The target was acyl-coenzyme A thioesterase THEM4, from Mycobacteriales.

Target sequence: MVSEVVCPPEEEGGPDVAHGGWTASVMDELVGHTLVLRNELAVTGTLTVKFVKPVPVGWDLVGRAWITAREGRKVFVSATLELKSSGAILASADAVMVKRPADHFTDHYRWLEEQ

Starting antibody Fv (each chain numbered sequentially; H: marks heavy-chain residues, L: light-chain residues, and target residues take no prefix): VH: EVQLVESGGGLVQPGGSLRLSCAASGFLFMFYAMNWVRQAPGKGLEWVGEIDTKKYNYTTHYAESVKGRFTISRDDSKNSLYLQMNSLKTEDTAVYYCARLAQKGLMRFLEDYKDAPWGQGTTVTVSS VL: DIVMTQTPLSLSVTPGQPASISCKSSQSLVSRYGWTYLNWVLQKPGQSPQRLIYEVSKRASGVPDRFSGSGSGTDFTLKISRVEAEDVGVYYCMQSLGLTTFGQGTKLEIK

Modelled complex:
Amino acid sequence: MVSEVVCPPEEEGGPDVAHGGWTASVMDELVGHTLVLRNELAVTGTLTVKFVKPVPVGWDLVGRAWITAREGRKVFVSATLELKSSGAILASADAVMVKRPADHFTDHYRWLEEQ
Amino acid sequence: EVQLVESGGGLVQPGGSLRLSCAASGFLFMFYAMNWVRQAPGKGLEWVGEIDTKKYNYTTHYAESVKGRFTISRDDSKNSLYLQMNSLKTEDTAVYYCARLAQKGLMRFLEDYKDAPWGQGTTVTVSS
Amino acid sequence: DIVMTQTPLSLSVTPGQPASISCKSSQSLVSRYGWTYLNWVLQKPGQSPQRLIYEVSKRASGVPDRFSGSGSGTDFTLKISRVEAEDVGVYYCMQSLGLTTFGQGTKLEIK
């Protein structure tokens, strides 16, 4: 899966550099959308983000994600965030996505009502 | 296979009401904003309105021509989109399509644009 | 609302000849993230609308390479390098930067 991304000015953390939380949210969206495209409902079980280089605000970026393994309801997904111009890796992520049935969010609301 | 199937069209008198449905399959409906688009006989396409996802609190927007008369809703557990049409006018006569149009935002997932579906349409006729 | 203006509103083209359709928006279609929310939709006779071009110039699945889109900001063009009989229908530009709006449509016919 491939995505085009730009860090907007309001997500600046340091001078002309993306806030680390913004970068992590992009990585979570990349890994999750990989399964959305396959018509597979899943939630993030774990997400590990490596901040390799500063992510420049306003530059064209490319996000990539791919499935590395499947184990029962677990789907292992890797992602990168790269400069479009050079292909330099700015961040990477590894995730365990957990597949859920179509009524998963109904069960979540029921659980909340019981608390 | 990605599909959208509209139903509920028919003949109705001016001032009447009608409810359209759109059944979605082959994609995770709950993660996509959905739209209604209509086409009057011999006319071009006219956007009717949109409803966003649960993440955006199901926020709706409407074309000025239908605002206050039409209500869009969705049921993500049934993969269904609805259009409630009240106070119908003869100018509301059209084929009504549900469609998944372009998503807005920070990230652009190219595969989402490539095969974004339109339904086959359902015909609404408003006449006395 | 963003107004989309197409020219011409109809075309009659000899098979094998090129066709060009202009679309102008009342404001820039470039988002704060640099995406340009301009699309082209084709409605063939008796059919539902279908996506033809997304983000100015990118072809949808199954769209022949004789279709090309170009433009920037407020001015956009759809070109067909060699018109074929199967290309008949109504072409709409569509923007999704604001609330979705369509151009008036351009009816393409074969001479």
């Amino acid at each position: 899966m491939v995505s085009e991304v730009v860090c907007p000015p309001e997500e600046e953390g340091g001078p002309d550099v993306a806030h680390g939380g913004w970068t992590a949210s992009v990585m979570d969206e990349l890994v999750g959308h990989t399964l959305v495209l396959r018509n597979e409902l899943a939630v993030t079980g774990t997400l590990t983000v490596k901040f390799v280089k500063p992510v420049p605000v306003g530059w064209d970026l490319v996000g990539r994600a791919w499935i590395t393994a499947r184990e029962g309801r677990k789907v292992f997904v890797s992602a990168t965030l790269e400069l479009k111009s050079s292909g330099a890796i700015l961040a990477s992520a590894d995730a365990v996505m957990v597949k859920r049935p179509a009524d998963h969010f109904t069960d979540h609301y029921r659980w909340l009502e019981e608390q | 296979e990605v599909q959208l199937v509209e139903s509920g069209g028919g003949l109705v008198q001016p001032g009447g009401s009608l409810r359209l449905s759109c059944a979605a399959s082959g994609f995770l409906f709950m993660f996509y904003a959905m739209n209604w688009v209509r086409q009057a006989p011999g006319k071009g396409l006219e956007w009717v309105g949109e409803i966003d996802t649960k993440k955006y609190n199901y926020t709706t927007h409407y074309a000025e021509s239908v605002k206050g008369r039409f209500t869009i809703s969705r049921d993500d557990s049934k993969n269904s989109l609805y259009l409630q049409m009240n106070s119908l006018k003869t100018e509301d006569t059209a084929v009504y399509y549900c469609a998944r149009l372009a998503q807005k935002g920070l990230m652009r997932f190219l595969e989402d644009y490539k095969d974004a579906p339109w339904g086959q349409g359902t015909t609404v006729t408003v006449s006395s | 609302d963003i107004v989309m203006t197409q020219t011409p509103l109809s075309l009659s083209v000899t098979p094998g000849q090129p066709a060009s359709i202009s679309c102008k928006s009342s404001q820039s279609l470039v988002s704060r993230y640099g995406w340009t929310y301009l699309n082209w939709v084709l409605q063939k006779p008796g059919q539902s609308p279908q996506r033809l071009i997304y983000e100015v110039s990118k072809r949808a699945s199954g769209v022949p390479d004789r279709f090309s889109g170009s433009g920037s900001g407020t001015d956009f063009t759809l070109k067909i390098s060699r018109v074929e009989a199967e290309d008949v229908g109504v072409y709409y530009c569509m923007q999704s930067l604001g609330l979705t709006t369509f151009g008036q449509g351009t009816k393409l016919e074969i001479k």

All structures and binding effects described here were predicted by computation, and none was measured.

## Trial 1: H:Phe31Asp

In CDR-H1, H:Phe31Asp weakened predicted binding relative to the starting design, which remained the incumbent, or best design so far. The phenylalanine had rested against Val36 and Leu41, whereas aspartate reached only Val36. A salt bridge between H:Arg108 and Glu4 also disappeared. A short, charged side chain was probably poor cover for these hydrophobic residues.

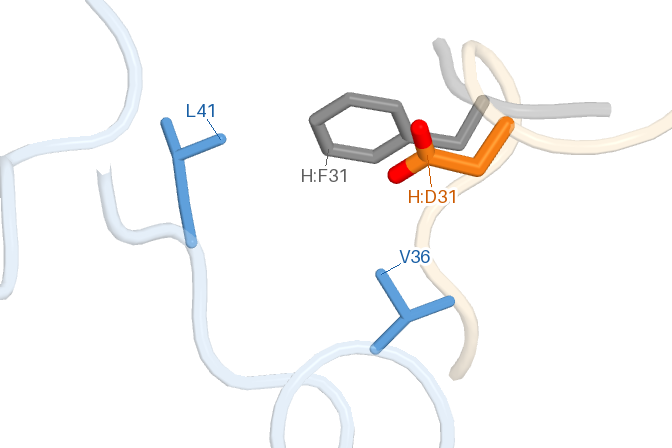
H:Phe31Asp is shown with the old side chain in gray, the new one in orange, and target Val36 and Leu41 in blue. Here and below, any dashes link polar atoms that lie close in one sampled model; a bond that most other predictions lack is treated as absent in the text.

## Trial 2: H:Leu28Asp

The call for H:Leu28Asp was that predicted binding went sharply down, and the mutation was dropped. This CDR-H1 leucine had nestled among Val36, Asn39, Glu40 and Leu41, with its backbone hydrogen-bonded to Asn39. The variant could not be placed reliably on the target, so its contacts were unknown. One plausible cause was the negative charge introduced beside Glu40 and its nonpolar neighbors.

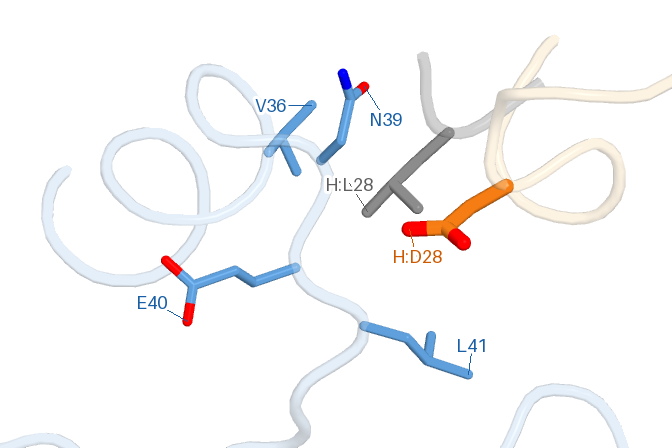
H:Leu28Asp is shown with target Val36, Asn39, Glu40 and Leu41.

## Trial 3: H:Leu28Asn + H:Glu111Ile

Here H:Leu28Asn + H:Glu111Ile greatly lowered modelled binding, leaving the incumbent in place. The pair replaced both the leucine lying against Val36 and Leu41 and a CDR-H3 glutamate that had touched Met1 and Leu37. Again no trustworthy bound arrangement emerged, and this trial alone could not assign the loss to either mutation.

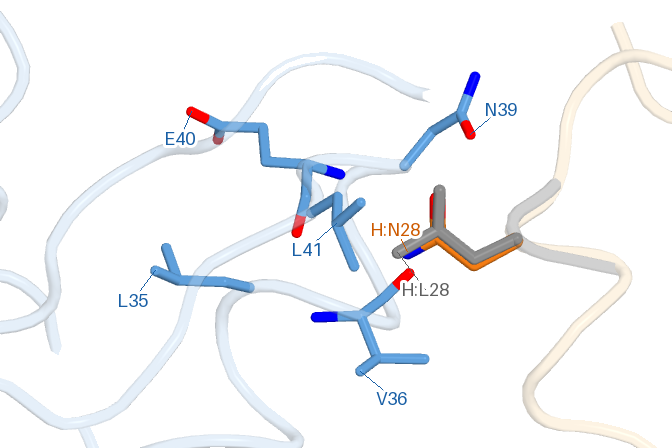
H:Leu28Asn is shown with the variant laid onto the earlier design's pose, near target Leu35, Val36, Asn39, Glu40 and Leu41.

## Trial 4: H:Leu28Tyr + H:Asp112Met

When H:Leu28Tyr + H:Asp112Met went into the binder, predicted affinity fell, and neither was kept. Tyrosine hydrogen-bonded to the Leu41 backbone but gave up Val36 and the backbone bond to Asn39. In CDR-H3, methionine replaced a hydrogen bond to His33 with packing against His33 and Leu37.

The changes spread further. New contacts included a salt bridge from H:Lys55 to Glu29, but the bridges from H:Arg108 to Glu4 and L:Arg32 to Glu10 broke, and H:Leu106 left Trp22. The losses apparently outweighed the gains, though neither mutation could be blamed separately.

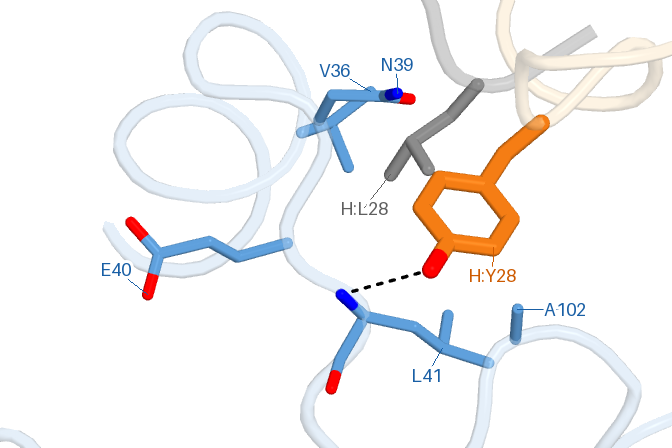
H:Leu28Tyr is shown with target Val36, Asn39, Glu40, Leu41 and Ala102.

## Trial 5: H:Met107Ile

With H:Met107Ile, the binder outperformed the incumbent in the predictions and took its place. Methionine at this CDR-H3 position had contacted Val5, Val26, Glu29 and Leu30. Isoleucine kept all but Leu30, which H:Phe109 picked up, while H:Arg108 lost a backbone hydrogen bond to Ser3. The branched, less flexible side chain may have fitted this largely nonpolar spot better, although the contacts showed no obvious net gain.

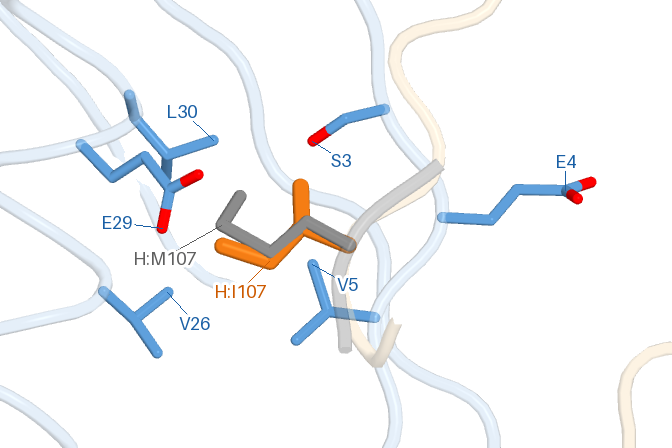
H:Met107Ile is shown with target Ser3, Glu4, Val5, Val26, Glu29 and Leu30.

## Trial 6: H:Leu106Tyr

H:Leu106Tyr made predicted binding much stronger and was carried forward with H:Met107Ile. In the incumbent, this CDR-H3 leucine had touched only Trp22. Tyrosine lay against both Pro8 and Trp22, and its backbone formed a hydrogen bond with that of Val6. Aromatic rings pack well against proline and tryptophan, and that fit may have helped settle the loop against the target's main chain.

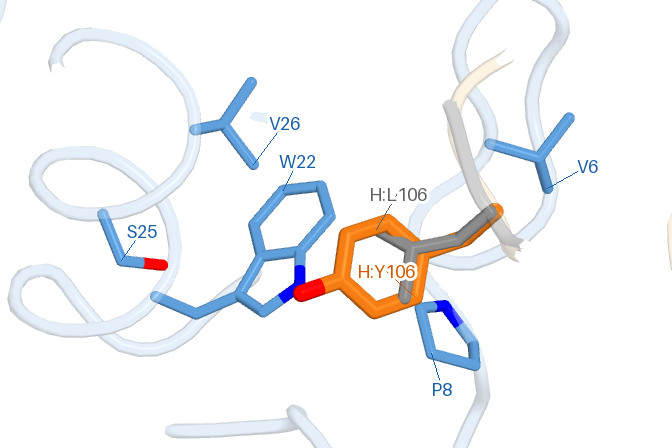
H:Leu106Tyr is shown with target Val6, Pro8, Trp22, Ser25 and Val26.

## Trial 7: H:Tyr106Asp

At the same position, H:Tyr106Asp weakened computed binding, so tyrosine stayed. Aspartate preserved the backbone bond with Val6 and hydrogen-bonded to Trp22, but the ring's packing against Pro8 and Trp22 was gone. Elsewhere, L:Tyr33 reached Pro8 and H:Phe109 reached Glu29. In this background, the new contacts seemed not to make up for the ring.

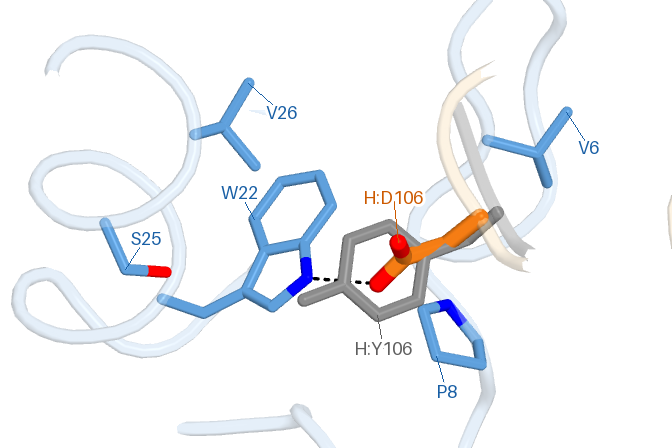
H:Tyr106Asp is shown with target Val6, Pro8, Trp22, Ser25 and Val26.

## Trial 8: H:Met30Leu

For H:Met30Leu, predicted binding came out essentially flat, and the incumbent stood. The CDR-H1 methionine had leaned on Phe105, which leucine only grazed. That contact therefore appeared to contribute little.

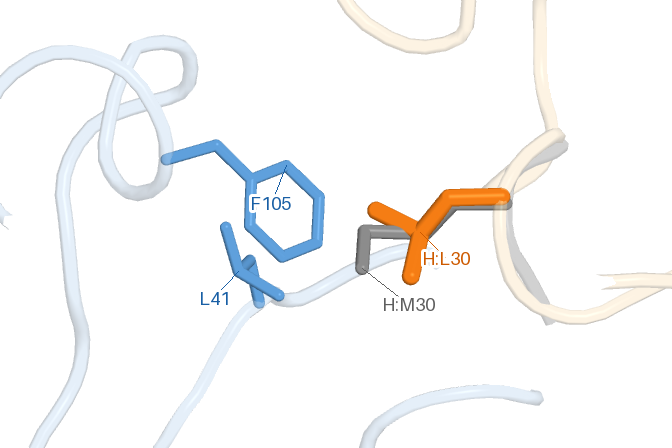
H:Met30Leu is shown with target Leu41 and Phe105.

## Trial 9: L:Tyr37Glu + L:Thr100Ile

Here L:Tyr37Glu + L:Thr100Ile raised predicted binding, and both joined the incumbent. Neither position, in CDR-L1 and CDR-L3 respectively, made lasting contact with the target before or after, so the contacts did not explain the gain. An indirect effect on loop shape or chain pairing was possible, and the credit belonged to the pair.

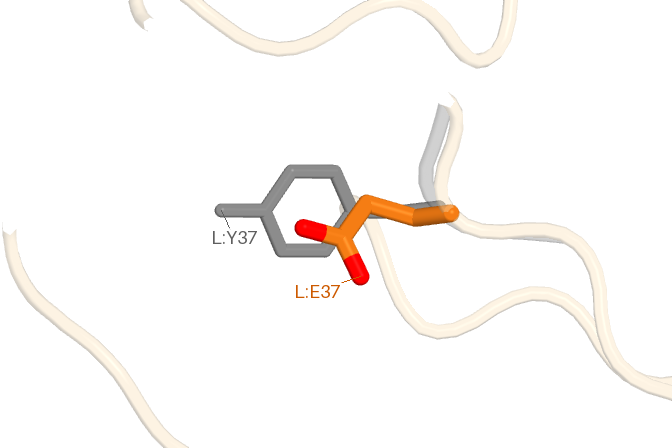
L:Tyr37Glu is shown with no target residue near enough to be drawn.

## Trial 10: H:Tyr106Asp + L:Glu37Asp

When H:Tyr106Asp + L:Glu37Asp were introduced, predicted affinity roughly held, and the incumbent was retained. H:Asp106 again exchanged ring packing for a hydrogen bond to Trp22 and kept its backbone bond with Val6, this time lying near the like-charged Glu29. L:Tyr33 again gained Pro8 and H:Phe109 gained Glu29, while H:Leu28 lost Glu40. L:Asp37 had no stable target contact.

These contacts did not explain why losing the tyrosine was now tolerated. Its value may have depended on the light chain, which differed from that in trial 7.

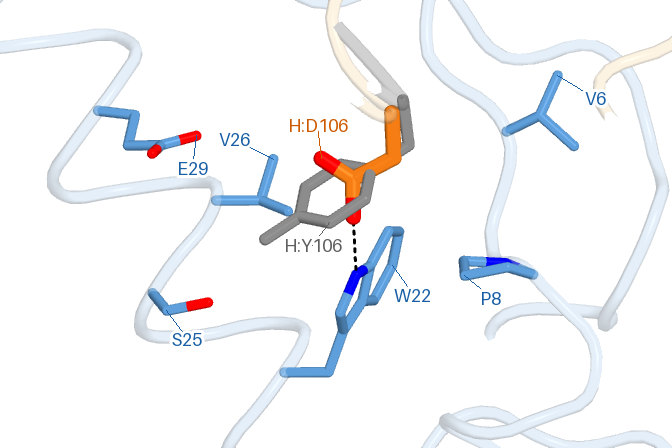
H:Tyr106Asp is shown with target Val6, Pro8, Trp22, Ser25, Val26 and Glu29.

## Trial 11: H:Leu110Pro + H:Tyr113Leu

Carrying H:Leu110Pro + H:Tyr113Leu in CDR-H3, the binder was predicted to perform much like the incumbent, and the pair was not adopted. H:Leu110 had packed against Val2 and Glu4 and shared a backbone hydrogen bond with Val2. Proline, which lacks a backbone NH, merely brushed Val2, Ser3 and Glu4. Neither residue at H:113 engaged the target consistently. New packing between H:Arg108 and Glu4 may have offset part of the loss.

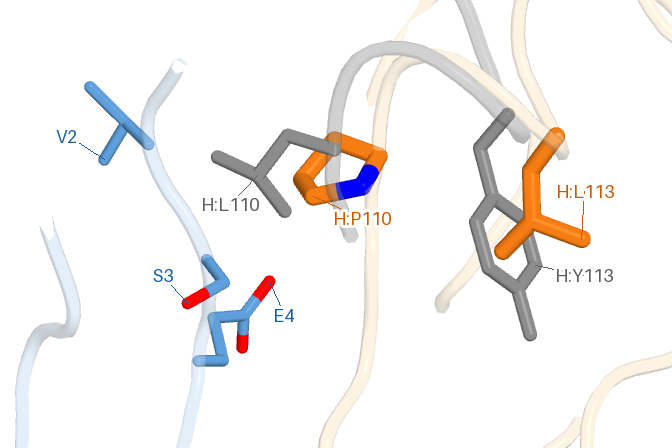
H:Leu110Pro + H:Tyr113Leu are shown with target Val2, Ser3 and Glu4.

## Trial 12: H:Leu28Asn

H:Leu28Asn made little difference to modelled binding and was not kept. Of the leucine's packing against Val36, Asn39, Glu40 and Leu41, only that with Val36 survived. However, asparagine hydrogen-bonded to the Glu40 backbone and, through its own backbone, to Asn39, while H:Lys54 gained a hydrogen bond to Tyr109.

A neutral polar residue could apparently substitute hydrogen bonds for packing here. This cast suspicion on H:Glu111Ile in trial 3, although that mutation was never tried alone and the background had since changed.

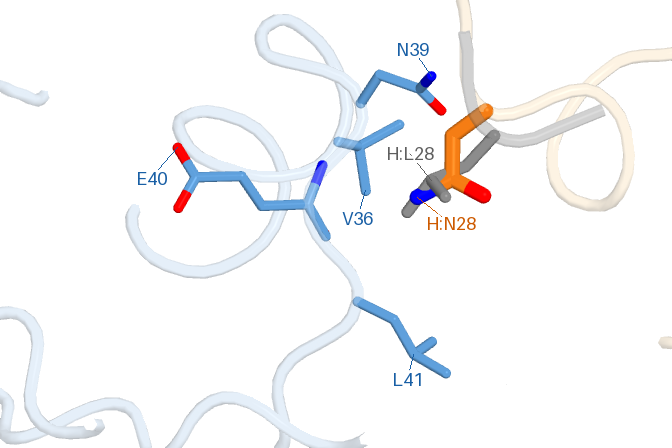
H:Leu28Asn is shown with target Val36, Asn39, Glu40 and Leu41.

## Trial 13: H:Arg108Asp

The CDR-H3 charge reversal H:Arg108Asp severely weakened predicted binding and was rejected. In the incumbent, arginine had held Glu4 through a hydrogen bond between their backbones. Aspartate kept that bond and pressed against Glu4, bringing negative charges together. Nearby, H:Leu110 lost both its packing and its backbone bond with Val2. Repulsion probably unsettled this stretch of the loop, and added packing from H:Phe109 to Glu29 and H:Asp112 to His33 did not compensate.

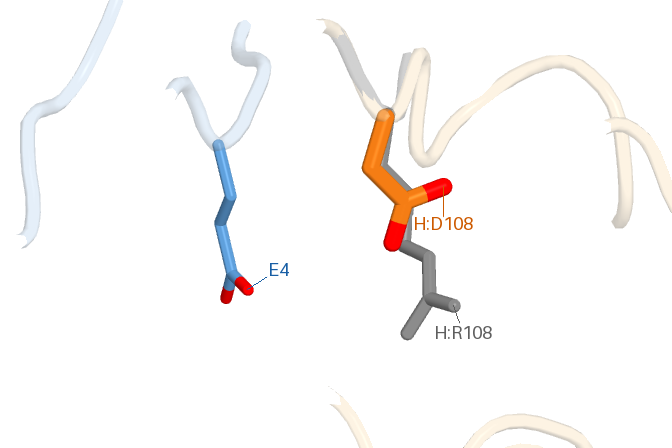
H:Arg108Asp is shown with target Glu4.

## Trial 14: H:Phe109Pro

The prediction for H:Phe109Pro was that binding stayed about level, so the incumbent remained. This CDR-H3 phenylalanine had spanned Met1, Ser3, Leu30 and His33, whereas proline retained only His33. H:Leu28 gained a hydrogen bond from its backbone to that of Val36. The contacts did not readily explain the tolerance, though a stiffer loop might have repaid some of the lost packing.

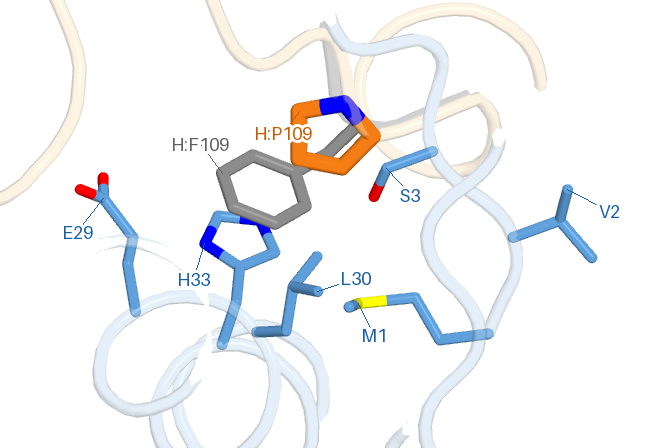
H:Phe109Pro is shown with target Met1, Val2, Ser3, Glu29, Leu30 and His33.

## The best design and what the predictions favored

The best design was the incumbent from trial 9, carrying H:Leu106Tyr + H:Met107Ile + L:Tyr37Glu + L:Thr100Ile. It ranked far above the start in predicted binding, and its interface was modelled with confidence.

Final sequence: VH: EVQLVESGGGLVQPGGSLRLSCAASGFLFMFYAMNWVRQAPGKGLEWVGEIDTKKYNYTTHYAESVKGRFTISRDDSKNSLYLQMNSLKTEDTAVYYCARLAQKGYIRFLEDYKDAPWGQGTTVTVSS VL: DIVMTQTPLSLSVTPGQPASISCKSSQSLVSRYGWTELNWVLQKPGQSPQRLIYEVSKRASGVPDRFSGSGSGTDFTLKISRVEAEDVGVYYCMQSLGLITFGQGTKLEIK

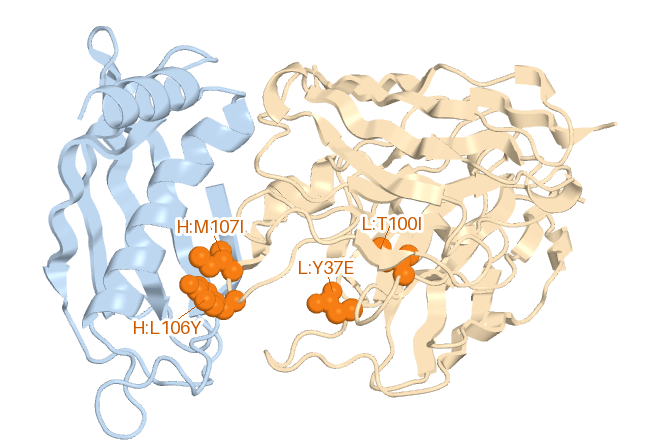
The whole final complex is shown with the target in pale blue, the binder in pale orange, and side chains that differ from the start as orange spheres.

CDR-H3 carried much of the interface, pairing its backbone with those of Val2, Glu4 and Val6 while its side chains met helical residues from Trp22 to Leu37. The predictions favored tyrosine at H:106 against Pro8 and Trp22, although aspartate matched it in one light-chain background. They also favored branched, hydrophobic isoleucine over methionine at H:107, and positive arginine over aspartate at H:108 beside Glu4. H:Glu111 and H:Asp112 were changed only within losing pairs, so keeping them was the cautious choice.

In CDR-H1, the predictions preferred hydrophobic phenylalanine to aspartate at H:31 and accepted either leucine or neutral asparagine at H:28. In the light chain, L:Glu37 and L:Ile100 helped as a pair without steady target contact. H:30, H:109 and H:110 tolerated the replacements tried despite losing contacts. The clearest thing to avoid was a new negative charge at H:28 or H:31, facing the Val36 and Leu41 patch, or at H:108, facing Glu4.